The target is the AgmX/PglI C-terminal domain-containing protein from Archangium.

Target sequence: VPPAAEPPSSIEEGEEPMPELPPGTWDPEEVRVALRAVQPLVRECLVDAALRHPGAQTVRLRFTLEARGERGGFQRPEVVESTLQDPFVLACLLDAFADTQFSAPPGKAPLTLTHPFHFRPRKDGGP

Starting nanobody, numbered sequentially along the chain: EVQLVESGGGLVQPGGSLRLSCAASGFTVSDYFVAWFRQAPGKEREGVSGINIGKGRTYYADSVKGRFTISSDNAKNTVYLQMNSLRPEDTAVYYCARPRLPNSRRRGYGYFAYWGKGTLVTVSS

Modelled complex:
């Protein structure tokens, strides 16, 4: 019996292109590893947001990627722009970043990025 | 039995200050996210400030940043909201609340399972 399919998310998330990175720092795949590591926790927060806030929303976060040994983390996350007026959903996002570790190569200089999260509630309907 | 009891509300002039207290029983405040909400007449209840005591993290609605400070006294099992530079739009019933589970990151409104009865703050000339 094949494993059960993952249930569909209750939100639709927009795509954002990778920002241009400074030369000689983290490469794009290393940044993608970090963002993938935090994405499940971010999704939990955005599902909570969608329960109370209809329509398309954007939250833009600034954070610094830092490596220690072979582990990376997100330092000093902050909200720089938000269409949400819900401080506790924003608190959830900040904690998701602060609590997440990922695999990172040693010796990387800190890299500060601003990254948007675009989402809206998924409409459930059949044909 | 989990209980949250708010106190410290009252009538104050614009520009004034009040300190609200949320006395907790039946649980240890340092194990939970504890939040203040407020509800003005005819409006939806909105988040004001929250504290994760165990991780030392505090959060504020944009409308209150720089004016309100959330804190705790773990020995008294109590969370405080210091409100400075009060404005008429801060007039509301203020509620203390916590989520059902300890140490959860989920903080959507429906996740708060325990609420106090509220304390009225009126800011009026």
């Amino acid at each position: 019996v094949p494993p059960a399919a993952e249930p569909p998310s209750s939100i639709e998330e927009g795509e954002e292109p990778m920002p241009e990175l400074p030369p000689g720092t983290w490469d794009p795949e290393e940044v993608r590893v970090a963002l993938r590591a935090v994405q499940p926790l971010v999704r939990e927060c955005l599902v909570d947001a969608a329960l109370r806030h209809p329509g398309a929303q954007t939250v833009r976060l600034r954070f610094t990627l830092e490596a220690r040994g072979e582990r990376g983390g997100f330092q000093r996350p902050e909200v720089v722009e938000s269409t949400l007026q819900d401080p506790f959903v924003l608190a959830c996002l900040l904690d998701a970043f602060a609590d997440t570790q990922f695999s990172a190569p040693p010796g990387k200089a800190p890299l500060t990025l601003t990254h948007p999260f675009h989402f809206r509630p998924r409409k459930d309907g059949g044909p | 039995e989990v209980q949250l009891v708010e106190s410290g509300g009252g009538l104050v002039q614009p520009g004034g200050s009040l300190r609200l207290s949320c006395a907790a029983s039946g649980f240890t405040v340092s194990d939970y996210f504890v939040a203040w909400f407020r509800q003005a007449p005819g409006k939806e209840r909105e988040g004001v400030s929250g504290i994760n005591i165990g991780k030392g993290r505090t959060y504020y609605a944009d409308s209150v940043k720089g004016r309100f400070t959330i804190s705790s006294d773990n020995a008294k099992n109590t969370v405080y909201l210091q409100m400075n530079s009060l404005r008429p739009e801060d007039t509301a019933v203020y509620y203390c609340a916590r989520p059902r589970l300890p140490n959860s990151r989920r903080r959507g409104y429906g996740y708060f399972a325990y609420w106090g009865k509220g304390t009225l703050v009126t800011v009026s000339s």

The structures and effects described here come from a structural model, so they are plausible predictions that no experiment has verified.

The first mutant carries R105->I and Y111->N, and the pair is predicted to enhance affinity for the target. In CDR3, R105 lies against target L41 and D95 and forms a salt bridge with D99, whereas I105 makes no steady contact. Neither residue at 111 engages the target. The binder's R107 picks up the bridge to D99, while its framework lets go of target R52. These exchanges don't readily explain the gain, but the mutant becomes the parent sequence.

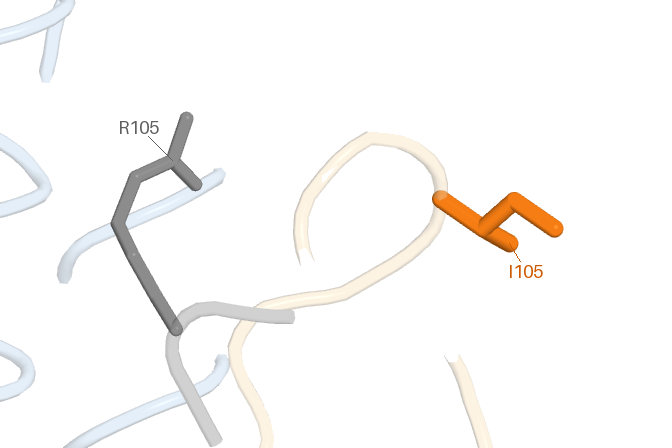
R105->I, with the old binder laid onto the new pose, the old side chain gray and the new one orange; target residues, blue in these close-ups, are too distant to appear here. Each close-up shows one of several predicted models, with close polar atoms joined by dashes; the text counts only contacts that most of the models share.

With A35->S, Y109->F and G110->A, the binder is expected to hold the target less firmly. S35 in CDR1 still touches target F88. The parent's Y109 rests on target F88, A91, C92 and D95 and hydrogen bonds to D95, but F109, lacking the hydroxyl, lies against R52 instead. A110 loses glycine's backbone hydrogen bond to R52. Vacating the tyrosine's site may be the main cost, and the parent stays.

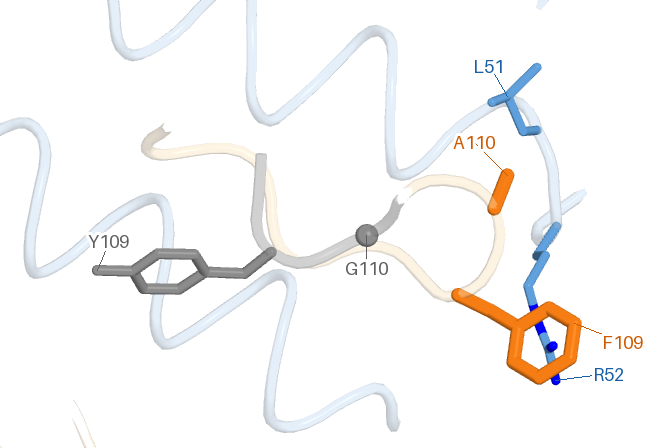
Y109->F and G110->A near target L51 and R52, with the old binder superposed on the new pose.

The complex bearing R107->Y, G110->D and A113->G is likely tighter than the parent's. Position 107 gives up its salt bridge to target D99 and takes over the site Y109 held, with its ring on F88, A91 and C92 and a hydrogen bond to D95. Tyrosine suits a nonpolar patch with a carboxylate at its edge. D110 forms a salt bridge with target R52, I105 settles onto L41, C92 and D95, and position 113 stays out of contact. All three mutations are carried forward.

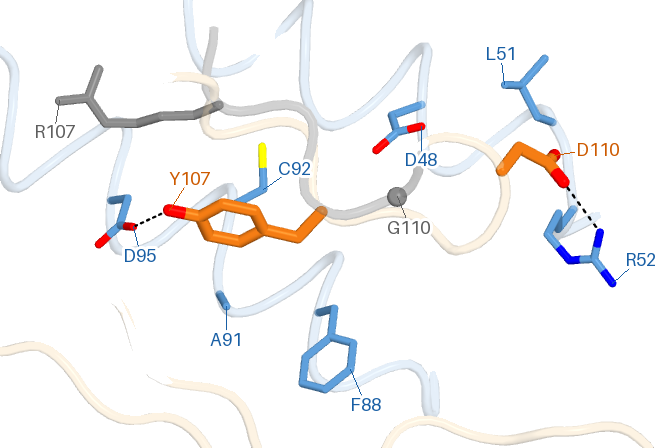
R107->Y and G110->D with target D48, L51, R52, F88, A91, C92 and D95, the old binder overlaid on the new pose.

Combining F33->I, Y109->L and N111->S sharply reduces predicted affinity. In CDR1, I33 loses the aromatic contact with target F88. L109 only grazes target R52, where tyrosine lay against it, and the shorter S111 loses asparagine's hydrogen bond to D48. The binder's D110 also parts from R52, so the damage is probably shared.

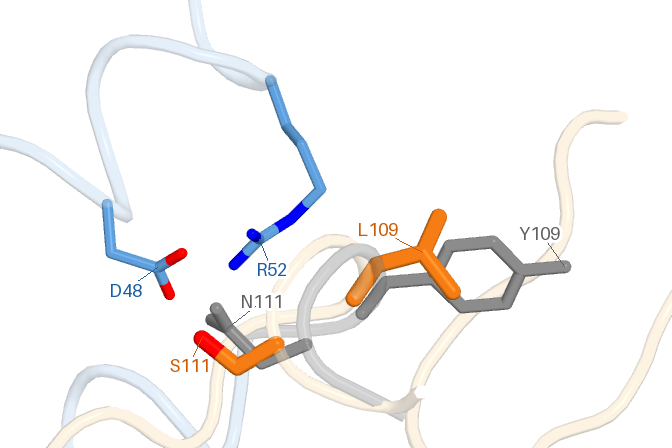
Y109->L and N111->S beside target D48 and R52.

With Y107->N and Y109->R, the modelled binder holds the target far less firmly. Neither new side chain finds a steady partner, and the pose shifts. Asparagine is too small to cover the patch around target F88 as tyrosine does, and an arginine at 109 may be repelled by target R52.

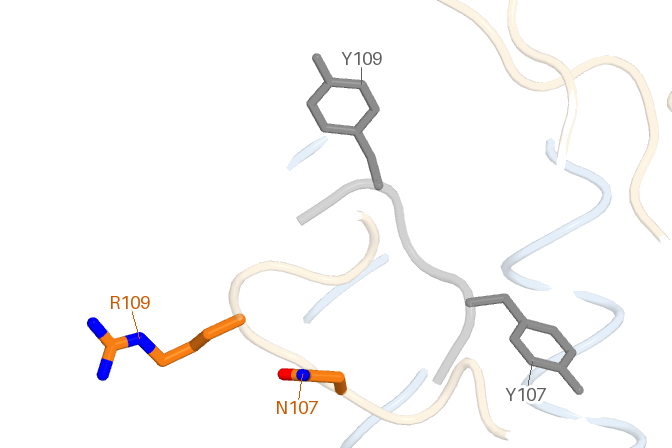
Y107->N and Y109->R, with the old binder laid onto the new pose and no target residue near enough to draw.

The complex with G54->A, Y109->E and D110->P is likely about as tight as the parent's. Position 54 in CDR2 makes no steady contact either way. P110 gives up the salt bridge to target R52 and nestles against L51 and R52, while E109 supplies a replacement bridge. The acid can apparently sit at either position. The parent sequence is kept.

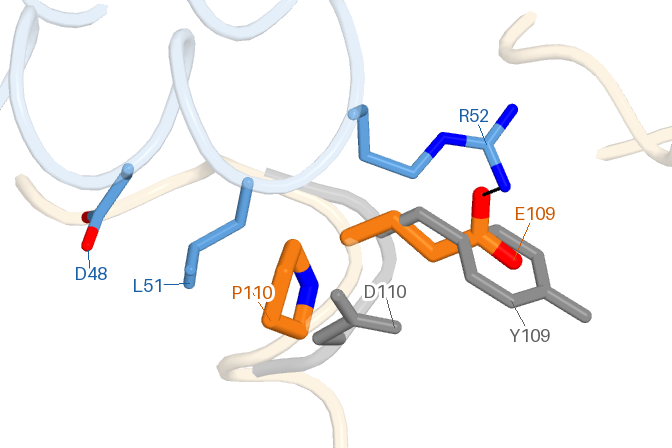
D110->P and Y109->E with target D48, L51 and R52.

The G50->P, Y107->F and D110->S mutations are predicted to reduce affinity greatly. P50 in CDR2 adds contact with target P87 and F88, but the binder's F33 loses F88. F107 keeps none of tyrosine's contacts, and S110 cannot form the salt bridge to target R52. The hydroxyl at 107 may help seat the ring, although the proline could also be displacing it.

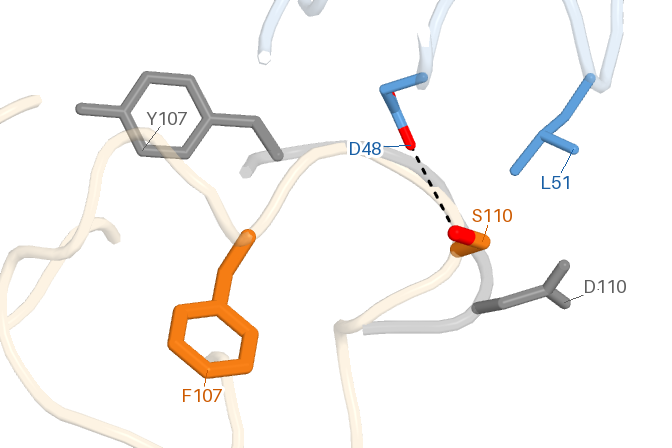
Y107->F and D110->S near target D48 and L51, with the old binder superposed on the new pose.

With G54->A, P99->N and R100->K, the binder is expected to grip the target more firmly. None of these positions touches the target steadily, before or after. Elsewhere, the binder's R106 regains a salt bridge to target D48 and F112 meets F88, while G108 loses a backbone hydrogen bond to D48. The effect is presumably indirect, perhaps because removing a proline at the base of CDR3 lets the loop settle differently. This mutant is the new parent sequence.

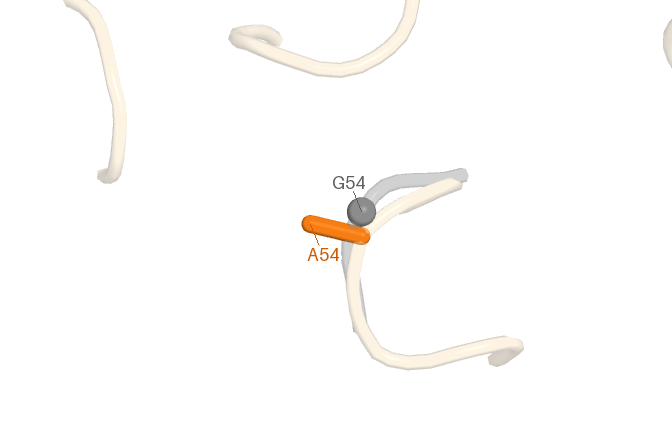
G54->A, with no target residue close enough to be shown.

The complex bearing Y107->R, Y109->P and D110->P is likely looser than the parent's. R107 leaves the tyrosine's site for target E44. P109 moves from target R52 onto C45, D48, V89 and C92, and P110 touches F88, trading the salt bridge to R52 for a backbone hydrogen bond. The prolines partly cover the nonpolar surface, but apparently not enough to offset the lost tyrosine and the broken bridge from the binder's R106 to D48.

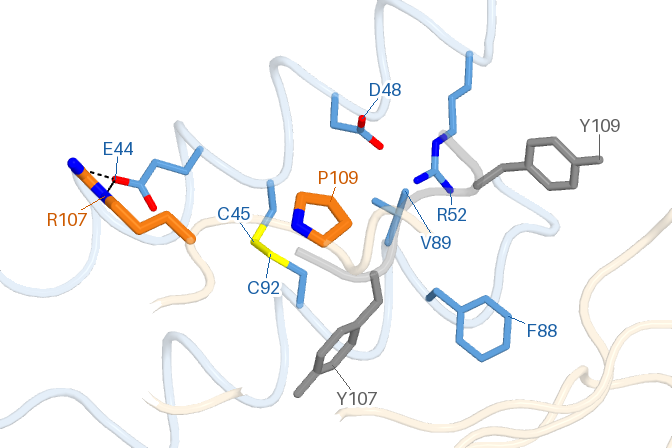
Y107->R and Y109->P with target E44, C45, D48, R52, F88, V89 and C92, the old binder overlaid on the new pose.

Together, R57->E and R106->P cause a large drop in predicted affinity. R57 in CDR2 forms salt bridges with target D95 and D99, and glutamate instead puts a negative charge beside D95. P106 loses arginine's contact with target E44 and its bridge to D48. Both acidic patches thus lose a positive partner, which probably accounts for the drop.

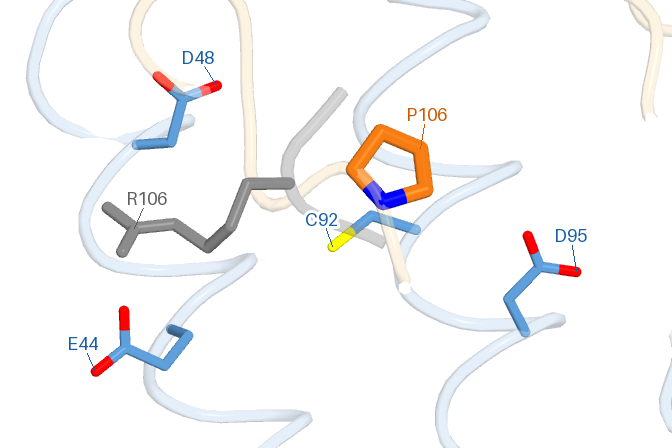
R106->P with target E44, D48, C92 and D95.

With N52->Q, Y107->L and D110->Y, the binder is predicted to hold on far more weakly, and no reliable pose emerges. The parent's N52 only brushes target D95. The likelier costs are at 107, where leucine has no hydroxyl to offer D95, and at 110, where tyrosine has no charge to offer target R52.

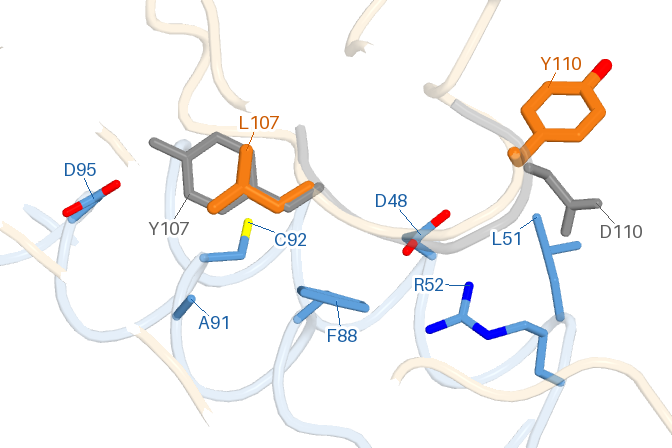
Y107->L and D110->Y with target D48, L51, R52, F88, A91, C92 and D95.

The complex with F33->T and G108->Y is likely much looser, and its geometry is too uncertain to assign contacts. Threonine removes a ring that rests on target F88. The parent's G108 just skims target D48 and V89, so a tyrosine there may crowd the surface or disturb the loop.

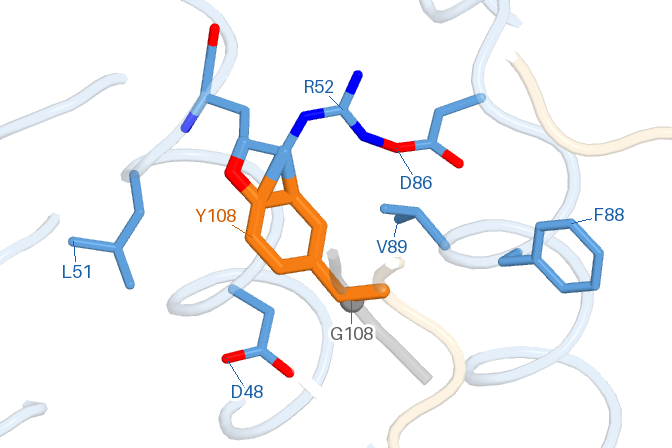
G108->Y with target D48, L51, R52, D86, F88 and V89.

The Y59->E and I105->F pair strongly reduces predicted affinity. Y59 in CDR2 covers target A91, L94 and D95 and hydrogen bonds to D95, while E59 keeps only A91 and brings an acid toward an acidic surface. F105 retains isoleucine's contacts with target L41, C92, D95 and A96 and reaches D99, but the binder's R57 loses its bridge to D99. I suspect mainly position 59, though the two aren't separated.

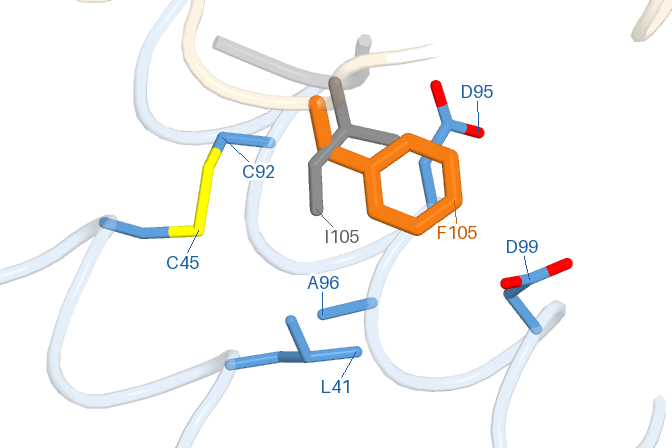
I105->F with target L41, C45, C92, D95, A96 and D99.

With N52->S and G108->V, the modelled grip on the target is much weaker. S52 loses a marginal contact with target D95, V108 presses on D48, and the binder's R106 leaves target E44. These small changes hardly explain so large a loss; the loop may need glycine's flexibility at 108.

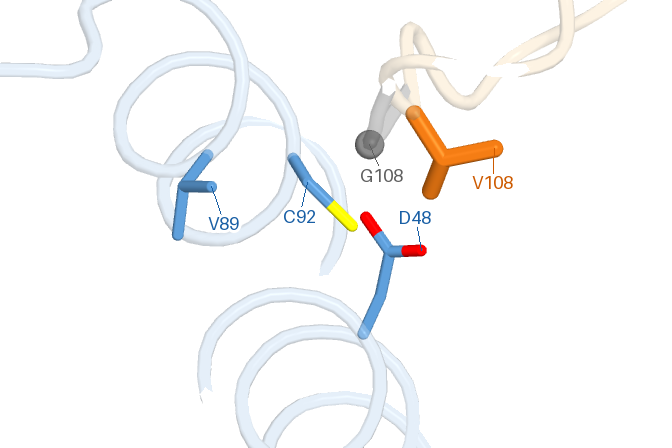
G108->V beside target D48, V89 and C92.

The complex bearing G50->P, Y59->R and Y107->T is likely far looser than the parent's. P50 leans on target F88, and again the binder's F33 loses that contact. R59 touches target P87 and A91 but gives up L94 and D95. T107 contacts only F88, hydrogen bonding to its backbone. Both tyrosine hydrogen bonds to D95 are gone, as is the bridge from the binder's D110 to target R52.

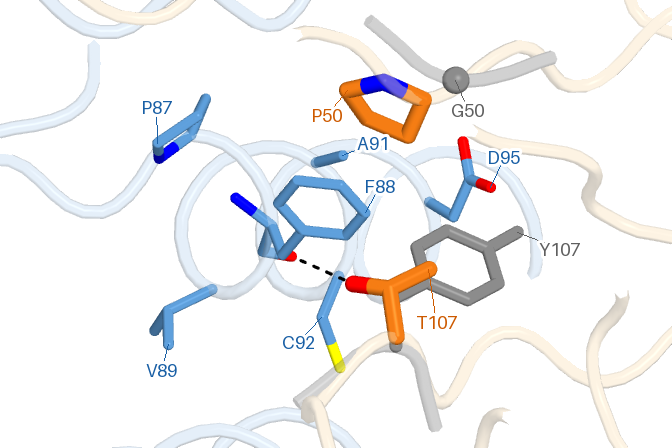
Y107->T and G50->P with target P87, F88, V89, A91, C92 and D95.

The G50->R, I105->P and D110->H mutations are predicted to cut affinity severely. R50 reaches target F88 and A91 and forms a salt bridge with D95. However, P105 abandons isoleucine's contacts, H110 loses the bridge to target R52, and the binder's F33 comes off F88. That last loss also accompanies proline at 50, suggesting that a side chain here competes with F33 for space.

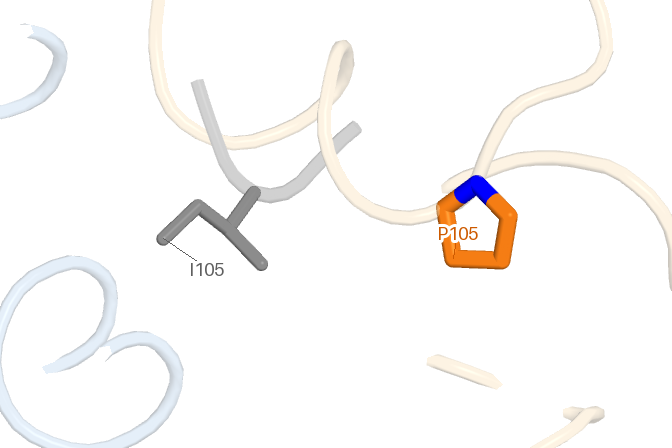
I105->P, with the old binder laid onto the new pose and no target residue near enough to draw.

With F33->D and Y59->L, the binder is expected to hold the target far less firmly, and it has no dependable pose. Aspartate puts a charge where a ring met target F88, and leucine cannot make tyrosine's hydrogen bond to D95. Either could contribute.

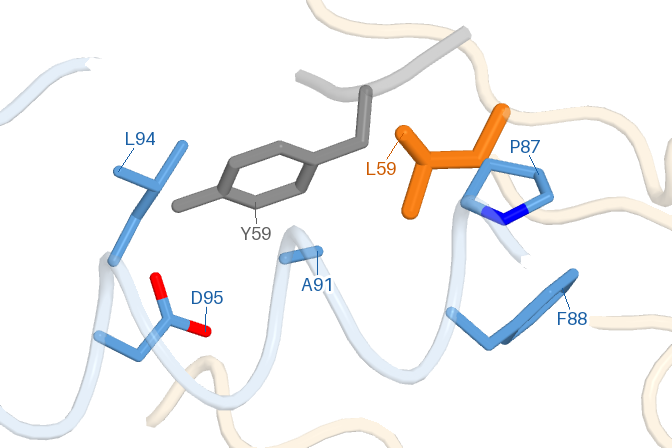
Y59->L with target P87, F88, A91, L94 and D95.

The best design is the eighth mutant, which carries G54->A, P99->N, R100->K, R105->I, R107->Y, G110->D, Y111->N and A113->G relative to the start. Its predicted binding is far stronger than the starting nanobody's, and its interface is modelled with confidence.

Final sequence: EVQLVESGGGLVQPGGSLRLSCAASGFTVSDYFVAWFRQAPGKEREGVSGINIAKGRTYYADSVKGRFTISSDNAKNTVYLQMNSLRPEDTAVYYCARNKLPNSIRYGYDNFGYWGKGTLVTVSS

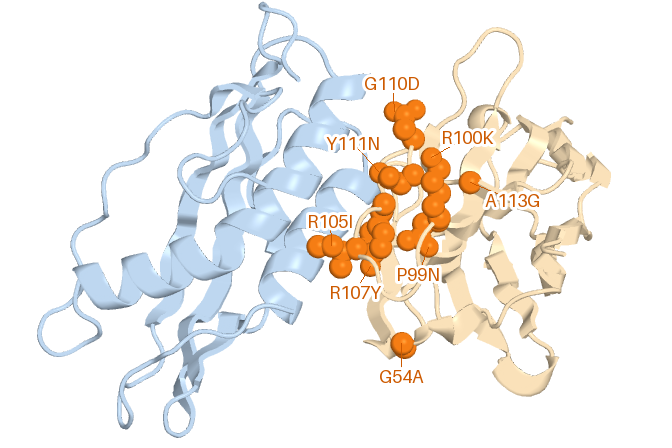
The final complex, with the target pale blue, the binder pale orange and side chains that differ from the start as orange spheres.

The predictions favor a binder that covers the nonpolar centre of this helical site and matches the charges around it. Target F88 is best surrounded by the binder's aromatic F33, F37, Y107 and F112, with a small A35 alongside. Tyrosines at 59 and 107 each combine a nonpolar contact with a hydrogen bond to target D95, and a hydrophobic I105 covers target L41, C92 and A96. Around the edge, the favored design sets K55 and R57 against the acidic patch of target D95 and D99, and R106 and N111 against target D48. It meets target R52 with an acid at 110, although one at 109 can apparently substitute.

The predictions argue against acids at 57 or 59, against replacing F33, Y59 or Y107, and against adding side chains to the glycines at 50 and 108. Because the mutations always come in groups, these preferences are inferred from recurring patterns rather than established residue by residue.